Substitutions in a minibinder against a TSR2 homolog

A loop tryptophan, neighboured by a run of acidic residues, marks the site addressed on the target, the pre-rRNA-processing protein TSR2 homolog from Lamiales. All structures and effects described here are model predictions, and none has been tested experimentally.

Target sequence: MNPAPTAEAAAQLQEGINLVLSRWTALRMAVENEWGGRTSAQKSQQFSRDIFHRLTQSKELYIHEVNNMLEEFMLSLNTEIEDGSIEEIAEKMMVMREECLQGNYDSVTTLKKTNVTSLSYCRQPGINDENDSSDDDDDDDDDDDDDMAGEN

Starting binder, 93 residues: SSMAEQIRDAKFVVKQLRQIAEQYPALQAEYGGKLDRARDHLFEMRDDEPAALRAEIIGLRNFIVANENNPSLSALSRRKLRAFRGLAEQLLQ

Structure prediction before any mutation:
Amino acid sequence: MNPAPTAEAAAQLQEGINLVLSRWTALRMAVENEWGGRTSAQKSQQFSRDIFHRLTQSKELYIHEVNNMLEEFMLSLNTEIEDGSIEEIAEKMMVMREECLQGNYDSVTTLKKTNVTSLSYCRQPGINDENDSSDDDDDDDDDDDDDMAGEN
Amino acid sequence: SSMAEQIRDAKFVVKQLRQIAEQYPALQAEYGGKLDRARDHLFEMRDDEPAALRAEIIGLRNFIVANENNPSLSALSRRKLRAFRGLAEQLLQ
């Protein structure tokens, strides 16, 4: 087990993780559209804590372990990924981990300075940007999260 | 967003559409080959081909619009199609 991170390193790493995840298109869409059910946002918040703990509590951590965690997490949101983004997210996390453990916050600082466009095409019910869908053309389907879990 | 990010988003969309089509024999018969060719084109696409990217995204949007209200699809599949309509249209702006 690695020595516990300083309070600053822990705070920077957790913030960097949150920024990286918040800018991941697949995760943003899955959470905002509840593809993992009504608890999708809670699952994402818990995953951020889980990945933070894995990055800080493992003395040796291999990138394939992070890849697997990301893949399994997205599958819990009914989302399979082959666009290369899992590998890119994992690489960013491993770099931030190594930097933060050395007291280097360059990658996190860069993330904080980089603005991204809000994800306007992911909606709670009633998506209403200029894409010509009806105001409530979310499928307000008759099923609860339980039925969605059965459909995988 | 950069051209590379737009291509990545298009790859994400085509993956999800292929998975939806694979669950329904009629969709797979009608759209499977088209979706496979779109995937292959996106994976070889360079960042200096914006017209080709736009054409592929239009094709994906056509599949989405044709099927987003298809009652034979599961509720989750229809919800995904509606979300992807928004992403596809943003990519075309």

Binder helix 1 rests Phe12 against target Trp35 and faces target Glu80, Glu82, Asp83 and Glu88 with basic side chains, while helix 4 covers target Met29 and Trp35. Each mutant of the binder is made from, and compared with, the reference, meaning the best design so far.

(1) Computed against the reference, p.Phe12Gln/p.Glu68Val/p.Arg79Met is strongly negative for binding. Binder Phe12 originally sits among target Ala26, Met29, Trp35, Thr79 and Ile81, binder Arg79 hydrogen-bonds to the backbone of target Asn33, and binder Glu68 lies in a loop without lasting contact. The mutant cannot be placed reliably, and the three effects cannot be separated here.

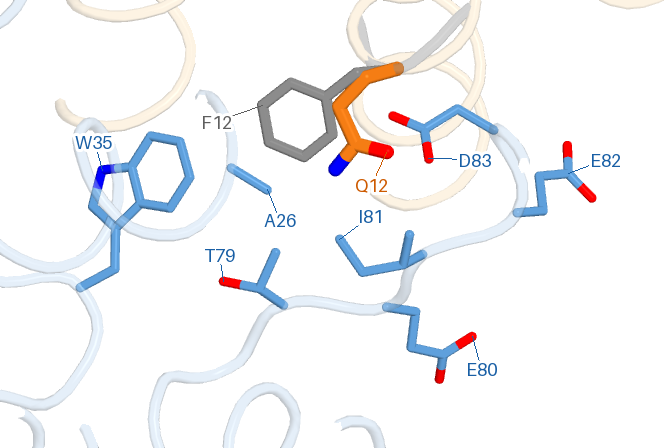
Substitution p.Phe12Gln, with the old side chain gray, the new one orange, and target residues including Trp35, Thr79 and Ile81 blue. The close-ups each come from a single predicted structure, whose polar contacts are dashed; a bond that most other predictions lack is treated as absent in the text.

(2) Scoring p.Ala83Leu suggests much poorer binding to the target. The alanine, on helix 4, only grazes target Met29, Asn33 and Trp35, whereas leucine presses against these and target Cys122. The binder shifts, its Leu76 leaves target Trp35, and its Lys80 loses a hydrogen bond to target Asn78. The added bulk probably pries neighbouring contacts apart.

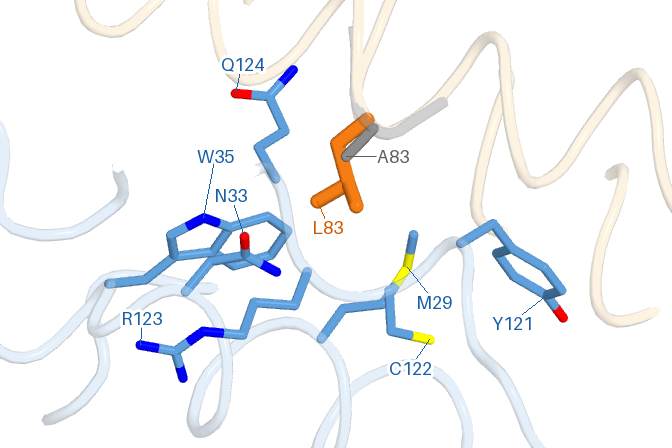
Substitution p.Ala83Leu with target Met29, Asn33, Trp35 and Cys122.

(3) Our model estimates that p.Arg8Val greatly diminishes binding. The arginine, on helix 1, lies along target Asp83 and Ser85 and forms a salt bridge with target Glu88. With valine, no dependable pose emerges, plausibly because its nonpolar side chain offers this acidic patch neither charge nor a hydrogen bond.

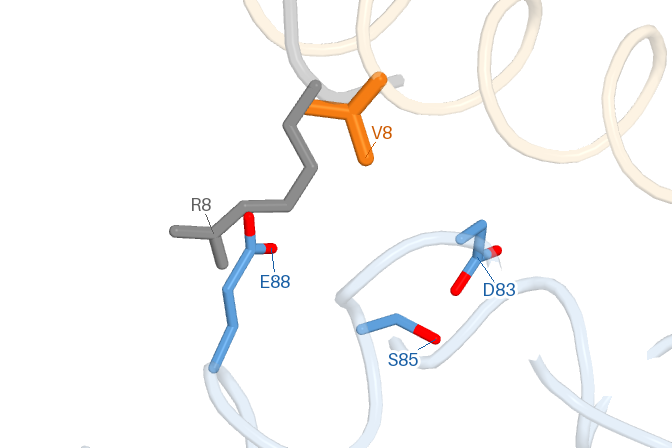
Substitution p.Arg8Val with target Asp83, Ser85 and Glu88.

(4) Computed against the reference, p.Phe12Gln/p.Gln19Lys/p.Phe84Ala is strongly negative for binding. It removes two rings that cover target Met29 and Trp35, and replaces a glutamine that hydrogen-bonds to target Glu80. Lost nonpolar packing is a likely cause, but the new pose is uncertain and no substitution is isolated.

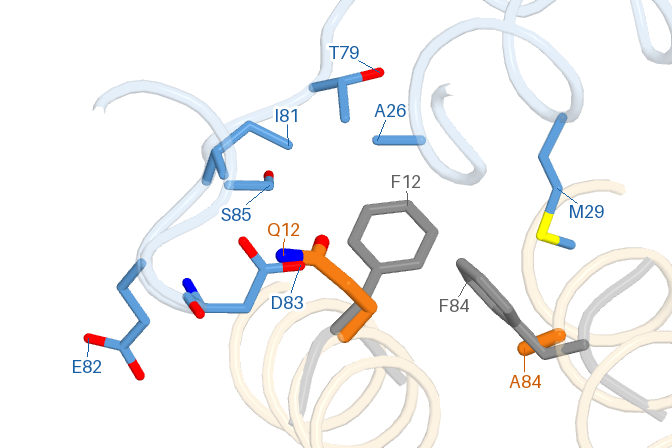
Substitutions p.Phe12Gln/p.Phe84Ala with target Ala26, Met29, Thr79 and Ile81.

(5) Scoring p.Phe12Gln alone suggests much poorer binding, again without a reliable pose. A polar amide presumably cannot replace the phenyl ring in the largely nonpolar pocket around target Trp35 and Ile81. This substitution could by itself account for mutants 1 and 4, leaving the effects of their other substitutions unknown.

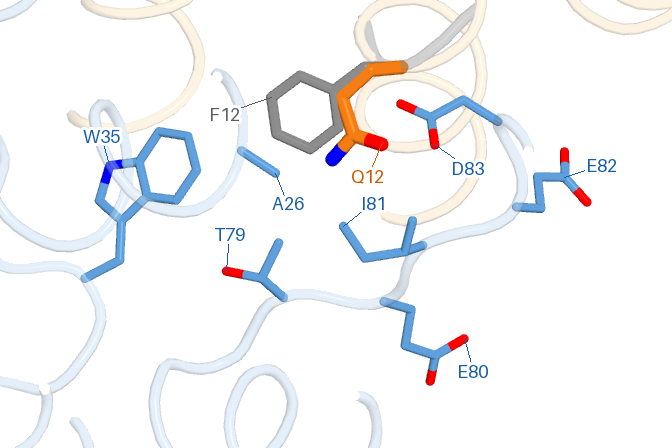
Substitution p.Phe12Gln with target Ala26, Trp35, Thr79 and Ile81.

(6) Our model estimates that p.Arg79Phe sharply diminishes binding. The arginine, on helix 4, hydrogen-bonds to the backbone of target Asn33 and touches target Met148. Phenylalanine rests on that asparagine but cannot donate the bond, which may help hold the helix in place. The binder moves, and its Phe43, Leu76 and Lys80 all lose contacts.

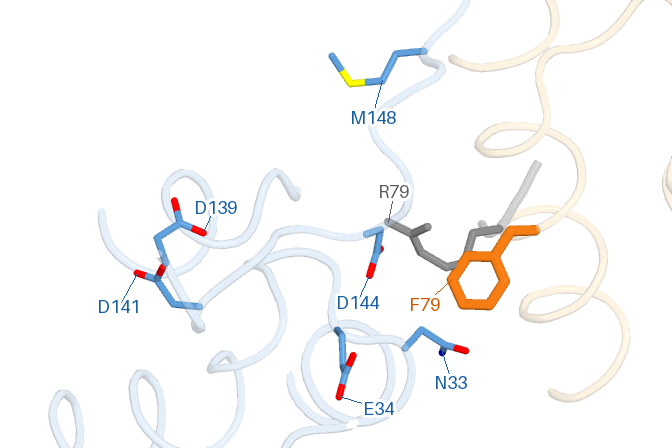
Substitution p.Arg79Phe with target Asn33, Glu34 and Met148.

(7) Computed against the reference, p.Gln19Met is positive for binding. Methionine keeps this helix 1 position packed against target Glu80 but gives up the hydrogen bond to it. In the adjusted pose, binder Arg79 gains a hydrogen bond to the backbone of target Glu34, while binder Lys15 loses its salt bridge to target Glu82. This exchange does not clearly explain the gain. The mutant becomes the reference.

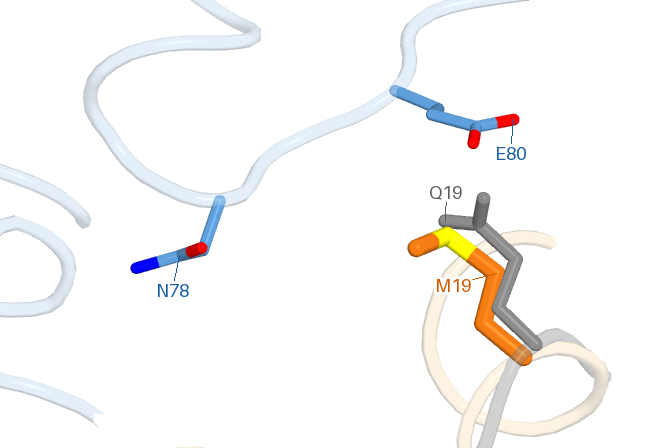
Substitution p.Gln19Met with target Asn78 and Glu80.

(8) Scoring p.Met19Tyr/p.Ala75Asn/p.Ala83Phe suggests much poorer binding. In the reference, binder Met19 touches target Glu80, binder Ala83 touches target Asn33, and binder Ala75 has no stable partner. The mutant has no trustworthy placement. Crowding at position 83 would agree with mutant 2, although the other substitutions may contribute.

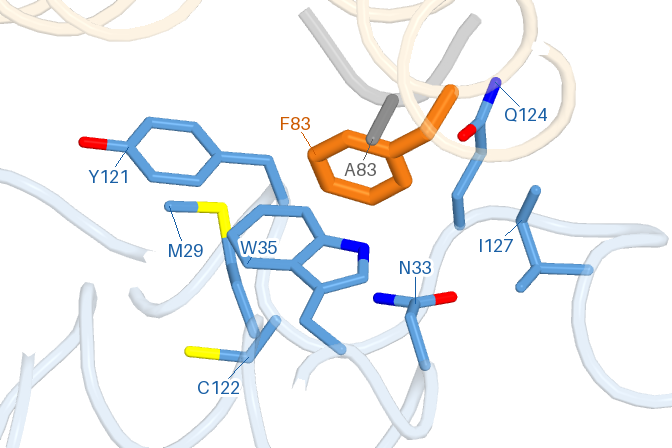
Substitution p.Ala83Phe with target Met29, Asn33, Trp35 and Tyr121.

(9) Our model estimates that p.Met19Arg/p.Leu76Gln/p.Gly86Asn greatly diminishes binding. The new arginine forms salt bridges with target Glu80 and Glu82, but binder Lys15 loses the former while regaining the latter, and binder Arg18 loses its bridge. Glutamine abandons the leucine's packing against target Trp35, Asn78 and Asp145, and the new asparagine finds no steady partner. Reshuffled charge pairs apparently do not offset the lost packing, though no single substitution can be blamed.

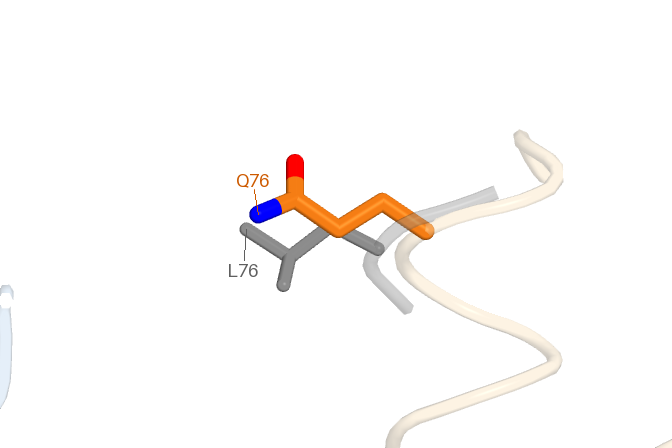
Substitution p.Leu76Gln, with no target residue near enough to be drawn.

(10) Computed against the reference, p.Phe12His is strongly negative for binding. Of the pocket that phenylalanine fills, histidine reaches only target Ala26. As the pose changes, binder Leu76 also leaves target Trp35 and Asn78. Together with the glutamine result, this implies that the pocket favors a large nonpolar group and that aromaticity alone is insufficient.

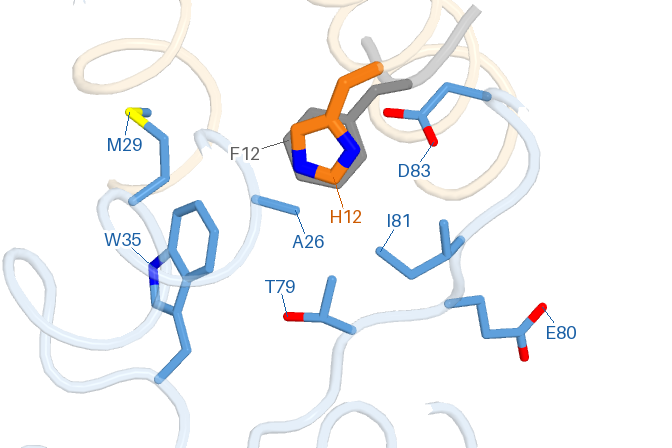
Substitution p.Phe12His with target Ala26, Met29, Trp35 and Ile81.

(11) Scoring p.Asp9His suggests better binding to the target. The aspartate on helix 1 only brushes target Thr25 in the reference, whereas histidine packs against it, and binder Gln90 settles onto target Tyr121. Closer packing and the removal of a negative charge facing an acidic protein may both help. The mutant becomes the reference, now carrying Met19 and His9.

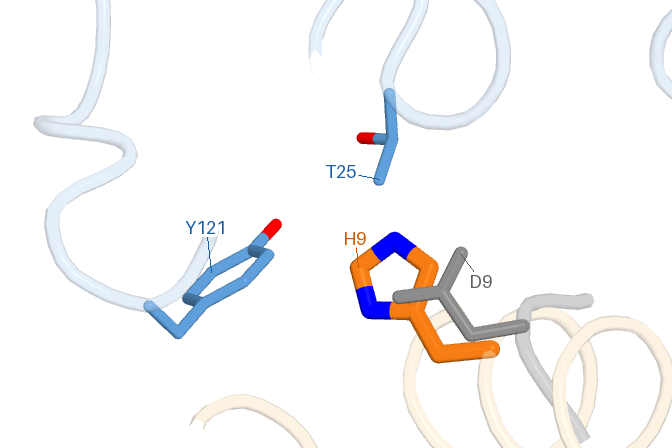
Substitution p.Asp9His with target Thr25 and Tyr121.

(12) Our model estimates that p.Arg8Ser diminishes binding. Serine gives up the arginine's packing and its salt bridge to target Glu88, but hydrogen-bonds to both the backbone and side chain of target Asp83. This partial compensation may explain why the penalty is milder than that of valine in the starting binder.

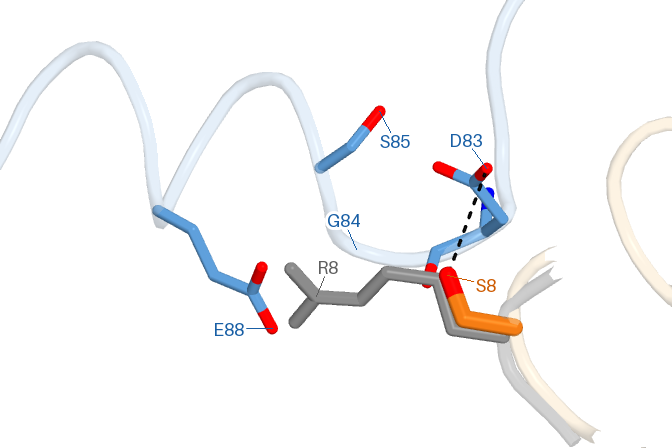
Substitution p.Arg8Ser with target Asp83, Ser85 and Glu88.

(13) Computed against the reference, p.Ala75Ser is essentially flat for binding. The alanine on helix 4 has no persistent contact, and serine merely skims target Met148, consistent with a position at the margin of the interface. The reference is retained.

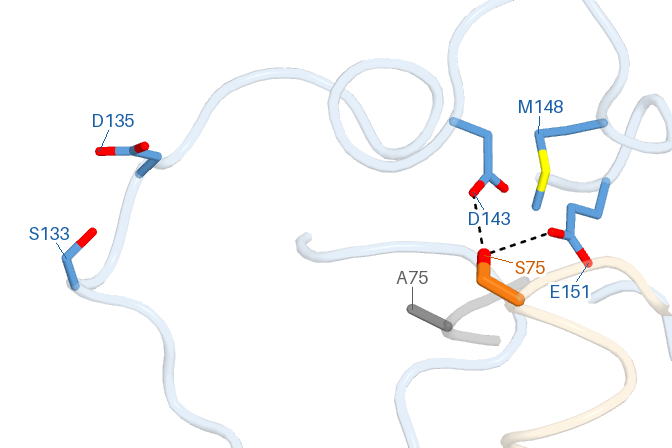
Substitution p.Ala75Ser with target Asp143, Met148 and Glu151.

(14) Scoring p.Gln90Met suggests roughly unchanged binding. Both side chains reach from helix 4 to lie against target Tyr121, so this contact seems to depend on their similar length more than on polarity. The substitution is not carried forward.

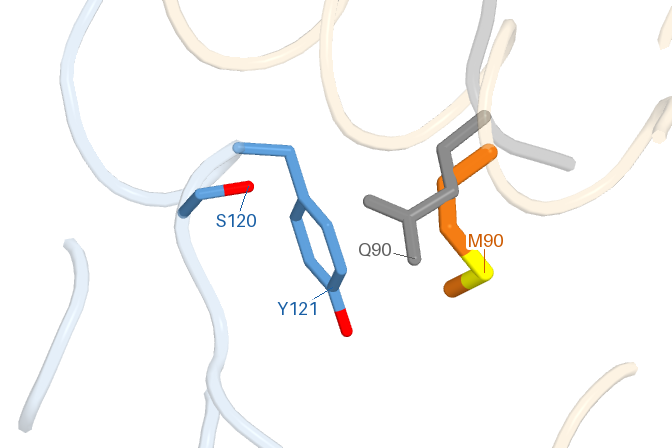
Substitution p.Gln90Met with target Ser120 and Tyr121.

(15) Our model estimates that p.Arg18Leu severely diminishes binding. The arginine on helix 1 forms a salt bridge with target Glu82, whereas leucine makes no lasting contact. Binder Arg39, on helix 2, also loses its bridge to that glutamate as the pose moves, suggesting that the two arginines secure it together.

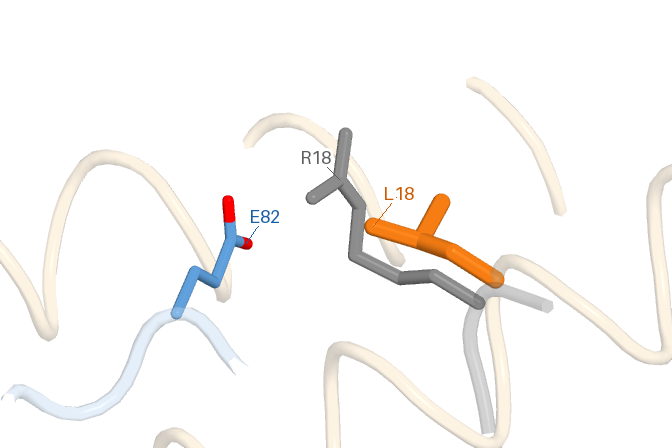
Substitution p.Arg18Leu with target Glu82.

(16) Computed against the reference, p.Arg8Ser/p.Ala75Ser/p.Phe84Leu is positive for binding. Binder Ser8 trades the salt bridge to target Glu88 for a hydrogen bond to the backbone of target Asp83, and binder Ser75 grazes target Asp141. Leucine keeps the phenylalanine's contact with target Trp35 but releases target Met29. The binder resettles, bringing its Gln16 and Ala83 against the tryptophan, perhaps because the smaller side chain allows a closer approach. However, p.Phe84Leu is not examined alone, and neither serine helps singly, so the credit belongs to the combination. All three enter the reference.

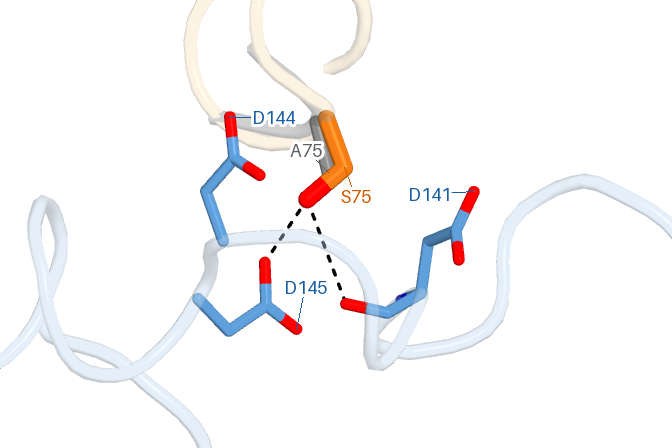
Substitution p.Ala75Ser with target Asp141, Asp144 and Asp145.

(17) Scoring p.Lys80Trp suggests much poorer binding. The lysine on helix 4 lays its chain against target Trp35 and hydrogen-bonds to the backbone of target Asn78. The mutant yields no reliable pose, and a broad, rigid indole probably cannot fill both roles.

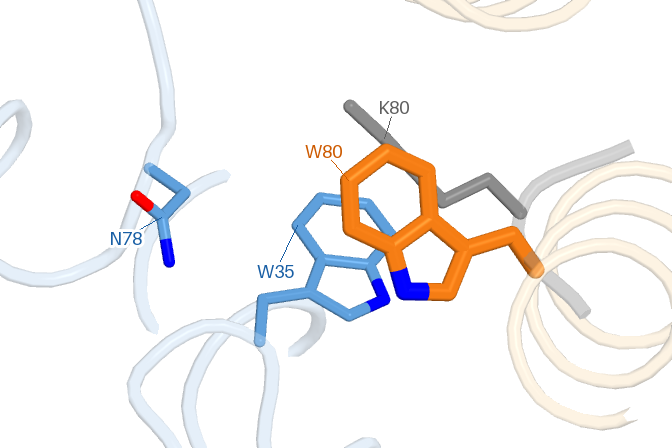
Substitution p.Lys80Trp with target Trp35 and Asn78.

(18) Our model estimates that p.Gln23Arg leaves binding about the same. The glutamine on helix 1 has no steady partner, and arginine only just reaches target Asn78. Added positive charge seems to bring little without a carboxylate to pair with, and the reference stands.

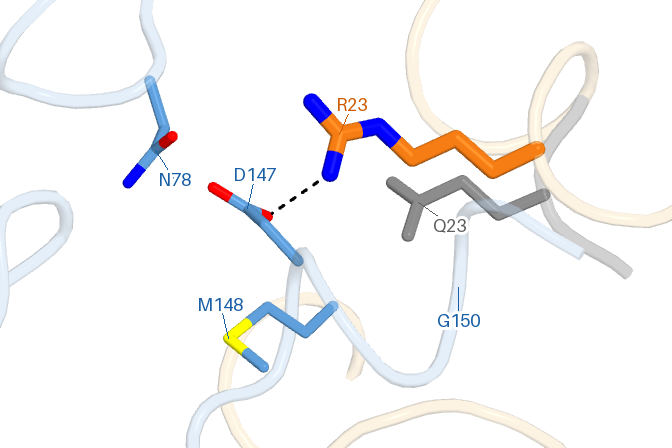
Substitution p.Gln23Arg with target Asn78, Asp147 and Met148.

The best design overall is mutant 16, which carries p.Arg8Ser/p.Asp9His/p.Gln19Met/p.Ala75Ser/p.Phe84Leu. Its interface is modelled with confidence, and it is predicted to bind far better than the starting binder.

Final sequence: SSMAEQISHAKFVVKQLRMIAEQYPALQAEYGGKLDRARDHLFEMRDDEPAALRAEIIGLRNFIVANENNPSLSSLSRRKLRALRGLAEQLLQ

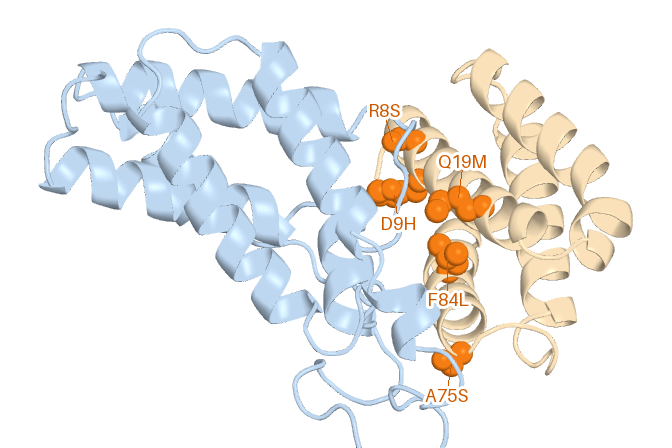
The whole final complex, with the target pale blue, the binder pale orange, and side chains that differ from the start as orange spheres.

The predictions favor a binder that surrounds target Trp35 with close packing. Binder Phe12 fills the adjoining pocket, supported by Gln16, Leu76, Leu84 and a small residue, alanine, at position 83. Long hydrogen-bond donors, binder Arg79 and Lys80, tie helix 4 to the target backbone at Asn33, Glu34 and Asn78. Basic side chains, binder Lys15, Arg18 and Arg39, pair with target Glu80 and Glu82. Histidine at binder position 9 and methionine at 19 are favored against target Thr25 and Glu80, respectively, while binder positions 23, 75 and 90 tolerate the single substitutions examined.

The predictions disfavor polar replacements at binder position 12, added bulk at 83, and nonpolar or aromatic replacements for the basic residues at 8, 18, 79 and 80. Serine at position 8 is unfavorable alone yet present in the best combination, so it should be judged together with the substitutions that accompany it.